The target is the putative bacterial ribosomal N-acetyltransferase YdaF.

Target sequence: MVAVIETERLILREFRFDDVKDLYEYASNPNVGPNAGWTPHKNIQESESVLNMFMRADNLWAIVYKENHKVIGSIGLHPDILRSQIKDLKTRCLGYALSYDYWGMGIATEAVKAIQEYAFNVMKLDLLSVDHYPHNSRSMKVIEKCGFKKEGTLRKARLSYRNEPVDIVTYSLLKEEWKELNGR

Starting binder sequence: PSKEYKELIELLKNDQQILINNGILTEEEAEEILEDVYENVKTAEELDEFIQDFVQLMVKFLTR

This is the structural model for those sequences.
């Protein structure tokens, strides 16, 4: 169960069983999943099964658009595999997906900034990481706008949705850097 | 094994089937994980913790 986070246009909350129609709508669009490493949902039954796991995750938020009450994406704070063995360092890896119909509205940036504040102020994290595929220029722009520092390109570090080795571009943001950016 | 332990095993198998259907986990990998659980995770409390960690880790691949 996650805390409810509210922004100007968004409510970030846990996934609910009633979200299945909205989930299928954005996750079946071929522009969404492949850019993030997963295949479009083929039917609503696939979305129902995936939703069952989402509802039990304590690290994943549904992105709800206030104006029409639709679930339009997801944002999560996942285990940071690179840093998981470091004692006393609290880290998470950021991931998000957004409905194709809501791209270009600054929504991803709004959601990421809200999650950054929660991660650093409430969860007391020391570092957030995030990555994108080299060709994913939209994610690159969101990540850079949110103050993440580029670390580099890890060659053949991930499997694509077609099971092919691909590069990833990695970033991180320290708690101290976040505080500086926000006048803290 | 307790009734709670058996119920949690079925939950894990269902979660694994979701991952198999989505190409994230193979049937062979799922069997290996289950064998390791039977060998190393003995109580319902331990298994509940394992499943929570498993879900937290694996949901990334379903939504990334």
């Amino acid at each position: 169960m996650v805390a409810v986070i509210e922004t100007e246009r968004l409510i970030l909350r846990e996934f609910r069983f009633d979200d299945v129609k909205d989930l299928y709508e954005y996750a079946s669009n071929p522009n969404v999943g492949p850019n993030a490493g997963w295949t479009p949902h083929k039917n609503i039954q696939e979305s129902e099964s995936v939703l069952n796991m989402f509802m039990r995750a304590d690290n994943l938020w549904a992105i709800v658009y206030k104006e029409n009450h639709k679930v339009i994406g997801s944002i999560g704070l996942h285990p940071d595999i690179l840093r998981s063995q470091i004692k006393d360092l609290k880290t998470r890896c950021l991931g998000y997906a957004l409905s194709y119909d809501y791209w270009g509205m600054g929504i991803a940036t709004e959601a990421v900034k809200a999650i950054q504040e929660y991660a650093f102020n409430v969860m007391k994290l020391d570092l957030l990481s995030v990555d994108h595929y080299p060709h994913n220029s939209r994610s690159m722009k969101v990540i850079e706008k949110c103050g993440f520092k580029k670390e580099g390109t890890l060659r053949k570090a991930r499997l694509s949705y077609r099971n092919e080795p691909v590069d990833i571009v990695t970033y991180s943001l320290l708690k101290e850097e976040w505080k500086e950016l926000n006048g803290r | 094994p307790s009734k709670e332990y058996k119920e949690l095993i079925e939950l894990l198998k269902n979660d694994q089937q979701i991952l198999i259907n989505n190409g994230i986990l193979t049937e062979e990998e799922a069997e290996e994980i289950l064998e390791d659980v039977y060998e190393n995770v003995k109580t319902a409390e331990e298994l509940d913790e394992f499943i929570q960690d498993f879900v937290q880790l694996m949901v990334k691949f379903l939504t990334r």

All structures and binding effects described here were computed, so however plausible, they remain unmeasured predictions.

## Mutant 1: Phe61→Leu

Phe61, in the binder's third helix, only grazed target Trp38. Replacing it with leucine was predicted to impair binding, and the parent was kept. Leucine also grazed Trp38, while nearby contacts shifted, with binder Leu62 losing target Val50 and Phe54. The aromatic ring may have helped position the helix.

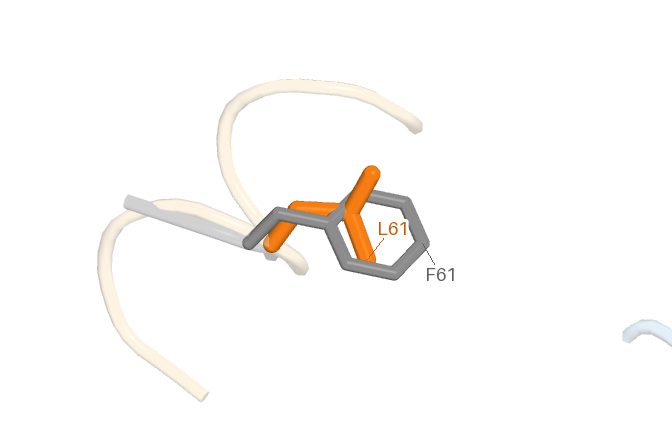
Phe61→Leu, with no target residue near enough to draw; close-ups show the old side chain in gray, the new in orange and target residues in blue. Only one of the repeated predictions is pictured each time, with dashes for its possible hydrogen bonds; the text counts only contacts that most of the models share.

## Mutant 2: Gln56→Asn

Gln56, also in helix 3, hydrogen-bonded to target Asp58 and, through its backbone, to Asn59, and lay against Asn59 and Pro79. Asparagine came out ahead in the prediction and entered the parent. It gave up Pro79 but kept the other contacts and added a hydrogen bond to Asp58's backbone, while binder Gln52 gained one to the backbone of target Arg56. The shorter amide probably fitted this loop more closely.

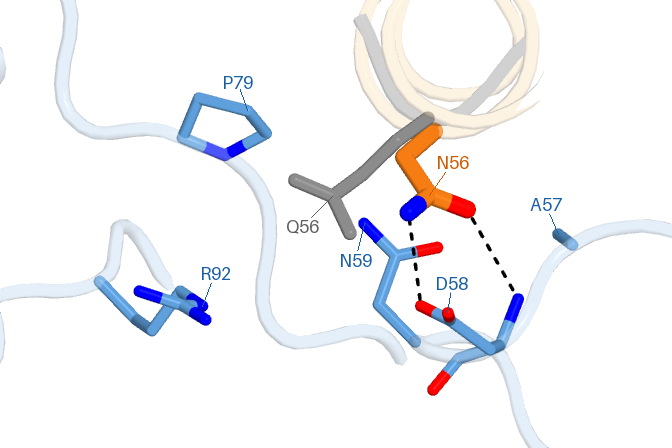
Gln56→Asn beside target Ala57, Asp58, Asn59 and Pro79.

## Mutant 3: Lys60→Tyr

The binder's Lys60 rested on target His78. Tyrosine left predicted binding about the same and was not adopted. It retained His78, reached Cys93 and hydrogen-bonded to Asp131 and Arg158. However, binder Leu19 lost target Met53, and binder Thr63 lost its backbone hydrogen bond to Trp38, perhaps cancelling the gains.

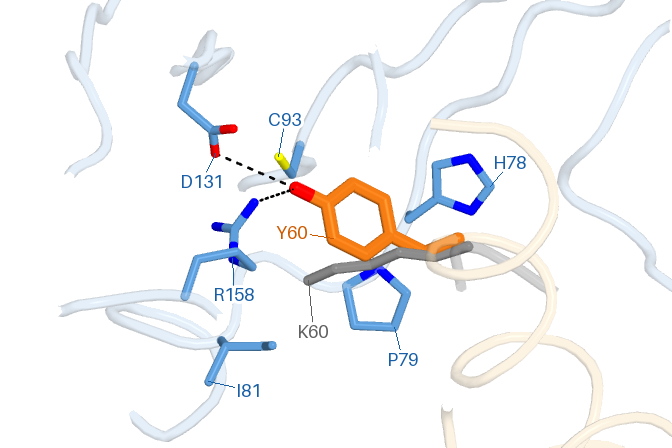
Lys60→Tyr with target His78, Cys93, Asp131 and Arg158.

## Mutant 4: Arg64→Ala

Arg64, the binder's last residue, lay against target Arg158, bringing positive charges together. The alanine mutant drew level in the prediction, so arginine stayed. Alanine barely reached target Ala36, Trp38, Gly95 and Tyr96. Binder Lys60 gained a salt bridge to Asp131, but binder Thr63 lost its hydrogen bonds to Trp38 and Ser74, possibly offsetting any relief from repulsion.

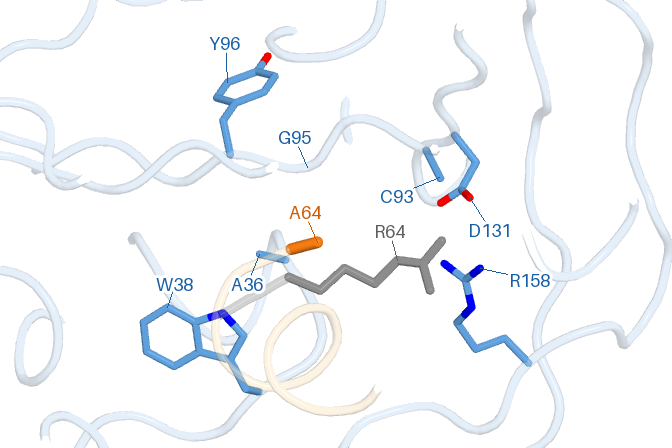
Arg64→Ala among target Ala36, Trp38, Gly95, Tyr96 and Arg158.

## Mutant 5: Leu57→Lys

Binder Leu57 packed against Pro79 in a target loop. Predicted binding hardly changed with lysine, and the parent stood. Lysine only brushed the proline, suggesting that this hydrophobic contact contributed little.

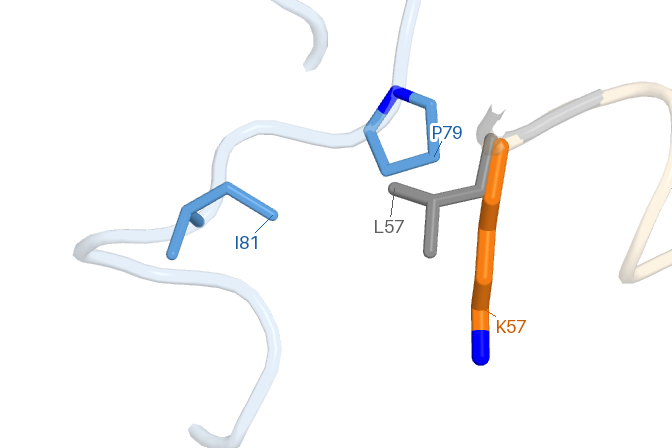
Leu57→Lys near target Pro79 and Ile81.

## Mutant 6: Val59→Gln

Binder Val59 sat on a hydrophobic patch formed by target Met53, Phe54 and Ala57. Glutamine fell far behind in the prediction and was dropped. It lost Met53, reached target Leu60 and hydrogen-bonded to Asn59 and His78. Burying an amide means stripping away its water, a cost these bonds probably failed to repay.

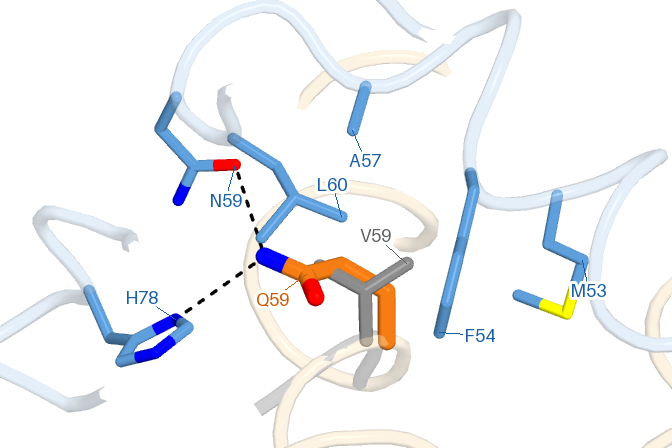
Val59→Gln with target Met53, Phe54, Ala57, Asn59, Leu60 and His78.

## Mutant 7: Phe61→Leu

This mutation recurred in the Asn56 parent, where binder Phe61 still just skimmed target Trp38. It was again predicted to impair binding and was discarded. Leucine made the same faint contact and nothing shifted elsewhere, so the contacts did not explain the loss.

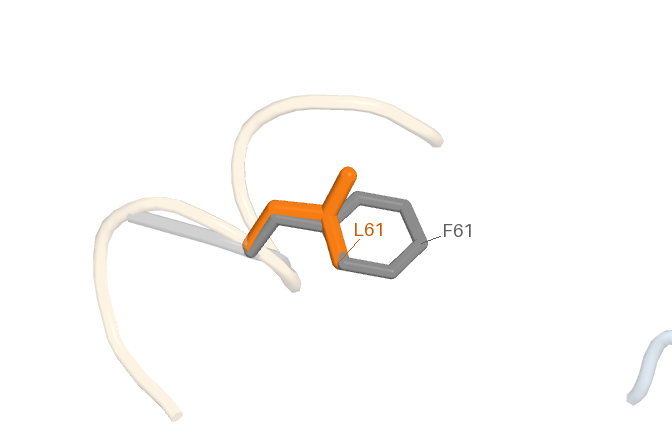
Phe61→Leu, with no target residue within drawing range.

## Mutant 8: Asn21→Lys/Phe61→Tyr

Asn21, in the binder's first helix, had no steady target contact, and Phe61 had only its light touch on target Trp38. The double mutant roughly tied with the parent in the prediction and was not kept. Lys21 found no lasting partner, and Tyr61 grazed Trp38 as before, consistent with either aromatic ring serving at 61.

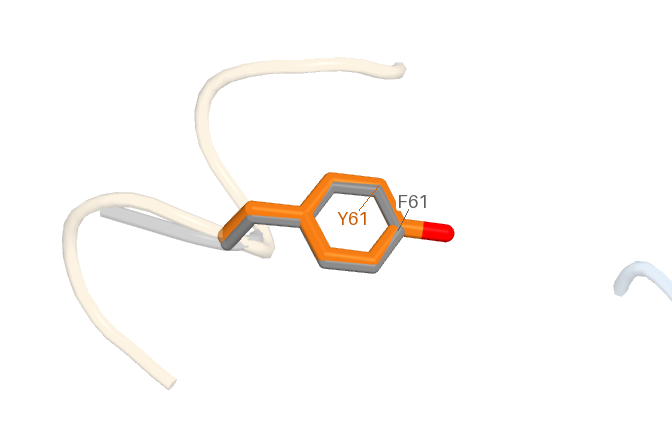
The Phe61→Tyr mutation, with no target residue close enough to show.

## Mutant 9: Leu62→Ile

Binder Leu62 lay against Val50 and Phe54 on a target helix. Its isomer came out behind in the prediction, so leucine remained. Isoleucine kept those contacts and added Met53, while binder Arg64 gained a backbone hydrogen bond to Trp38. The contacts offered no explanation, though branching next to the backbone may have fitted this site less well.

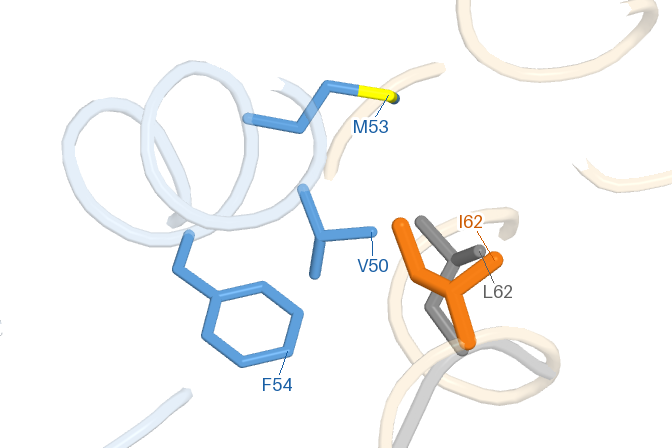
Leu62→Ile against target Val50, Met53 and Phe54.

## Mutant 10: Val59→Ile

Binder Val59, resting on target Met53, Phe54 and Ala57, was lengthened by a carbon. This made no appreciable difference to predicted binding, and valine was retained. Isoleucine held the original contacts and extended to target Leu60 and His78. Set beside glutamine, it suggested that being nonpolar mattered more here than exact size.

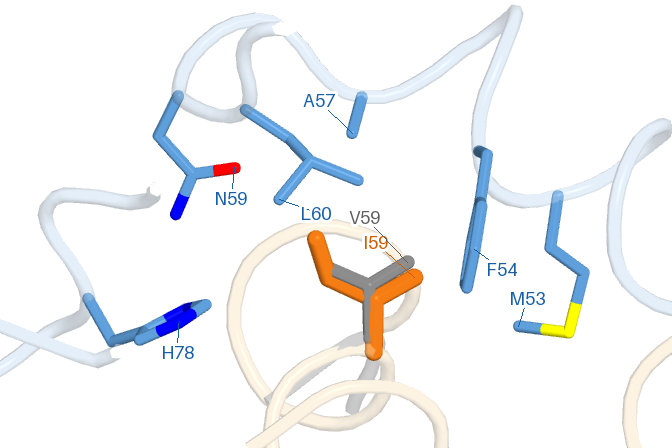
Val59→Ile with target Met53, Phe54, Ala57, Leu60 and His78.

## Mutant 11: Leu62→His

Histidine replaced binder Leu62, which contacted target Val50 and Phe54. The mutation was predicted to impair binding, leaving the parent in place. Histidine kept both partners and added packing and a backbone hydrogen bond to Trp38, while binder Asn22 bonded to target Thr39. Binder Thr63, however, lost Trp38, Phe54 and Ser74. Like isoleucine, the polar ring may have matched the surface less well than leucine.

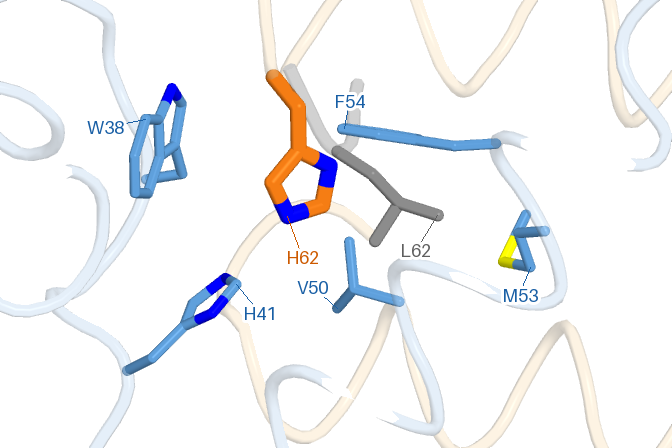
Leu62→His beside target Trp38, Val50 and Phe54.

## Mutant 12: Lys60→Tyr/Thr63→Ala

Binder Lys60 touched target His78, while Thr63 packed against Phe54 and hydrogen-bonded to Ser74 and, through its backbone, to Trp38. Together the mutations were predicted to improve binding, and both joined the parent.

Tyr60 again contacted His78 and Cys93 and bonded to Asp131 and Arg158. Ala63 lay against target Phe54 and Leu60 and bonded to Ser74 through its backbone, while binder Arg64 took over the backbone bond to Trp38. The smaller residue may have let the helix end settle. Tyrosine alone had been neutral, but alanine was never tested alone, so the gain may have needed both.

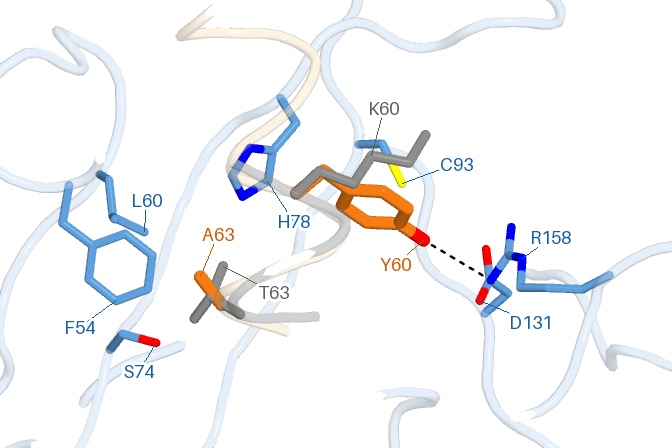
Lys60→Tyr/Thr63→Ala with target Phe54, Leu60, Ser74, His78, Cys93, Asp131 and Arg158.

## Mutant 13: Leu57→Glu

Binder Leu57 now contacted both Pro79 and Ile81 of the target. Glutamate finished about even in the prediction and was not carried forward. It scarcely touched Pro79, and binder Tyr60 lost Cys93 and Asp131. With either charge tolerated, position 57 appeared peripheral.

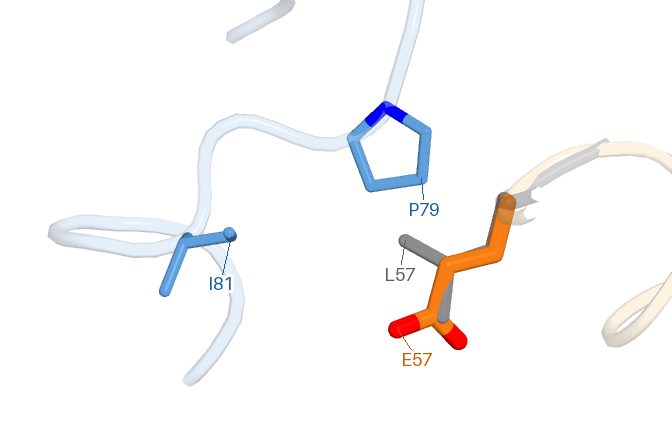
Leu57→Glu near target Pro79 and Ile81.

## Mutant 14: Phe61→Tyr

Binder Phe61, still barely meeting target Trp38, was changed to tyrosine on its own. Predicted binding held steady, and the parent was unchanged. Tyrosine brushed Trp38 and Ile81. Its tolerance, against leucine's losses, again hinted that the ring mattered, perhaps to the binder's own structure.

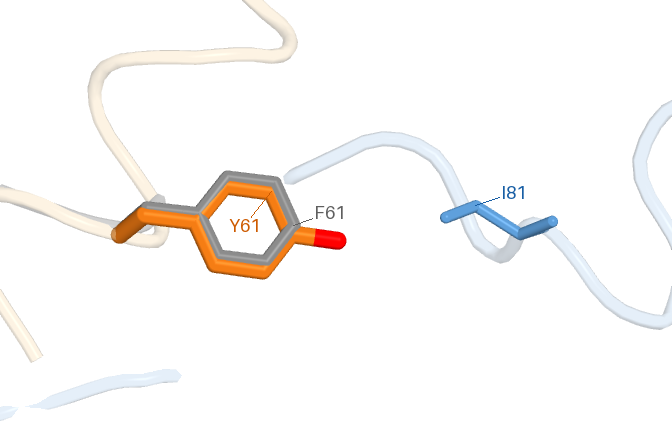
Phe61→Tyr next to target Ile81.

## Mutant 15: Arg64→Ile

In this parent, binder Arg64 lay against target Ala36 and the like-charged Arg158, hydrogen-bonded to Ala36's backbone and bonded to Trp38 through its own. Isoleucine was predicted to impair binding severely and was rejected. It lost these contacts and lay against target Gly95 and Tyr96 instead. Since alanine had been tolerated in an earlier parent, the cause may have been awkward branched bulk, or a greater reliance on arginine's bonds in this one.

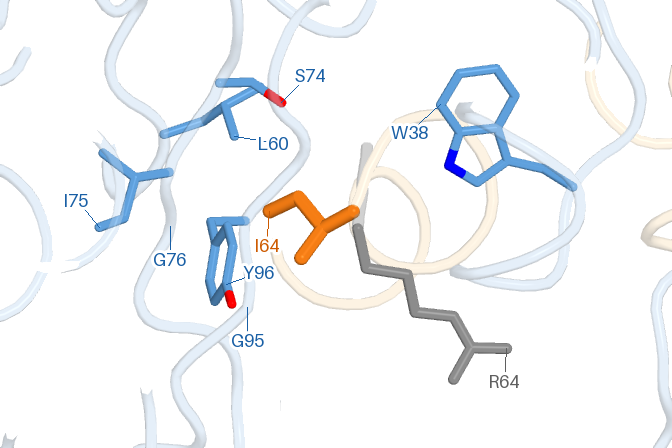
Arg64→Ile among target Trp38, Gly95 and Tyr96.

## Mutant 16: Asn22→Lys

Asn22, in binder helix 1, made only glancing contact with target Glu46 and Val50. Lysine came out ahead in the prediction and was kept. It packed against Glu46, formed a salt bridge with it and hydrogen-bonded to both the side chain and backbone of Thr39, while binder Leu62 regained Met53. Its length and positive charge probably let it engage partners that asparagine could not.

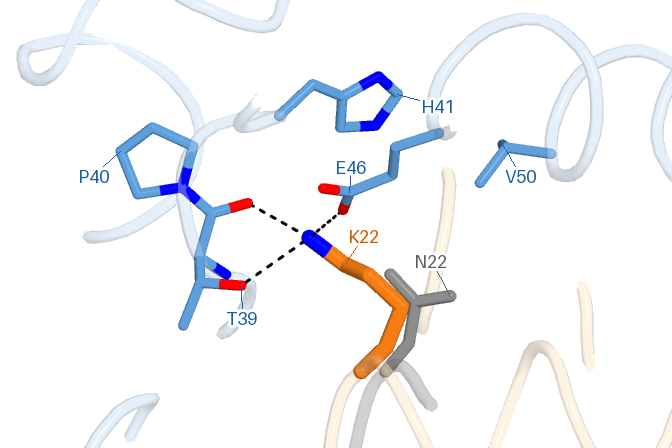
Asn22→Lys with target Thr39, Glu46 and Val50.

## The final design

The best design carried Asn22→Lys/Gln56→Asn/Lys60→Tyr/Thr63→Ala. It came out far ahead of the start in the prediction, with a confidently modelled interface.

Final binder sequence: PSKEYKELIELLKNDQQILINKGILTEEEAEEILEDVYENVKTAEELDEFIQDFVNLMVYFLAR

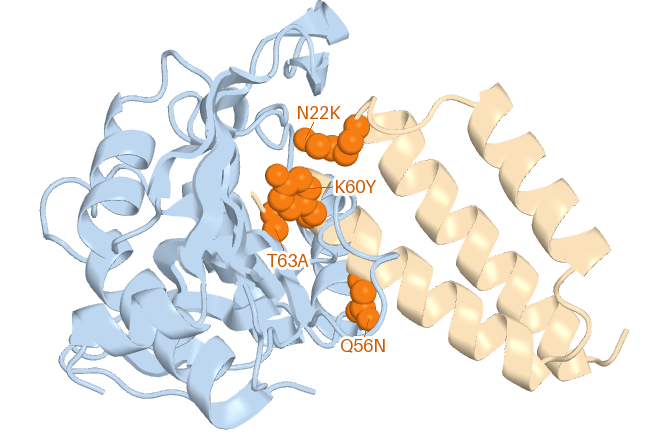
The final complex, with the target in pale blue, the binder in pale orange and mutated side chains as orange spheres.

## What the target wants

The predictions favored a nonpolar core over target Val50, Met53, Phe54 and Ala57, with valine or isoleucine at binder position 59 and leucine at 62. Binder Leu11, Asp15, Ile18 and Val55 also contacted target Met53 or Arg56, with Asp15 forming a salt bridge, but were never varied.

Around that core, the predictions favored lysine at binder position 22 for target Glu46 and Thr39, a short amide at 56 for target Asp58 and Asn59, and tyrosine at 60, facing His78 and Arg158, paired with alanine at 63. Position 61 did best with an aromatic ring despite its minimal contact, whereas 57 accepted either charge.

The substitutions to avoid, by these predictions, were above all glutamine at 59 and isoleucine at 64, followed by isoleucine or histidine at 62 and leucine at 61.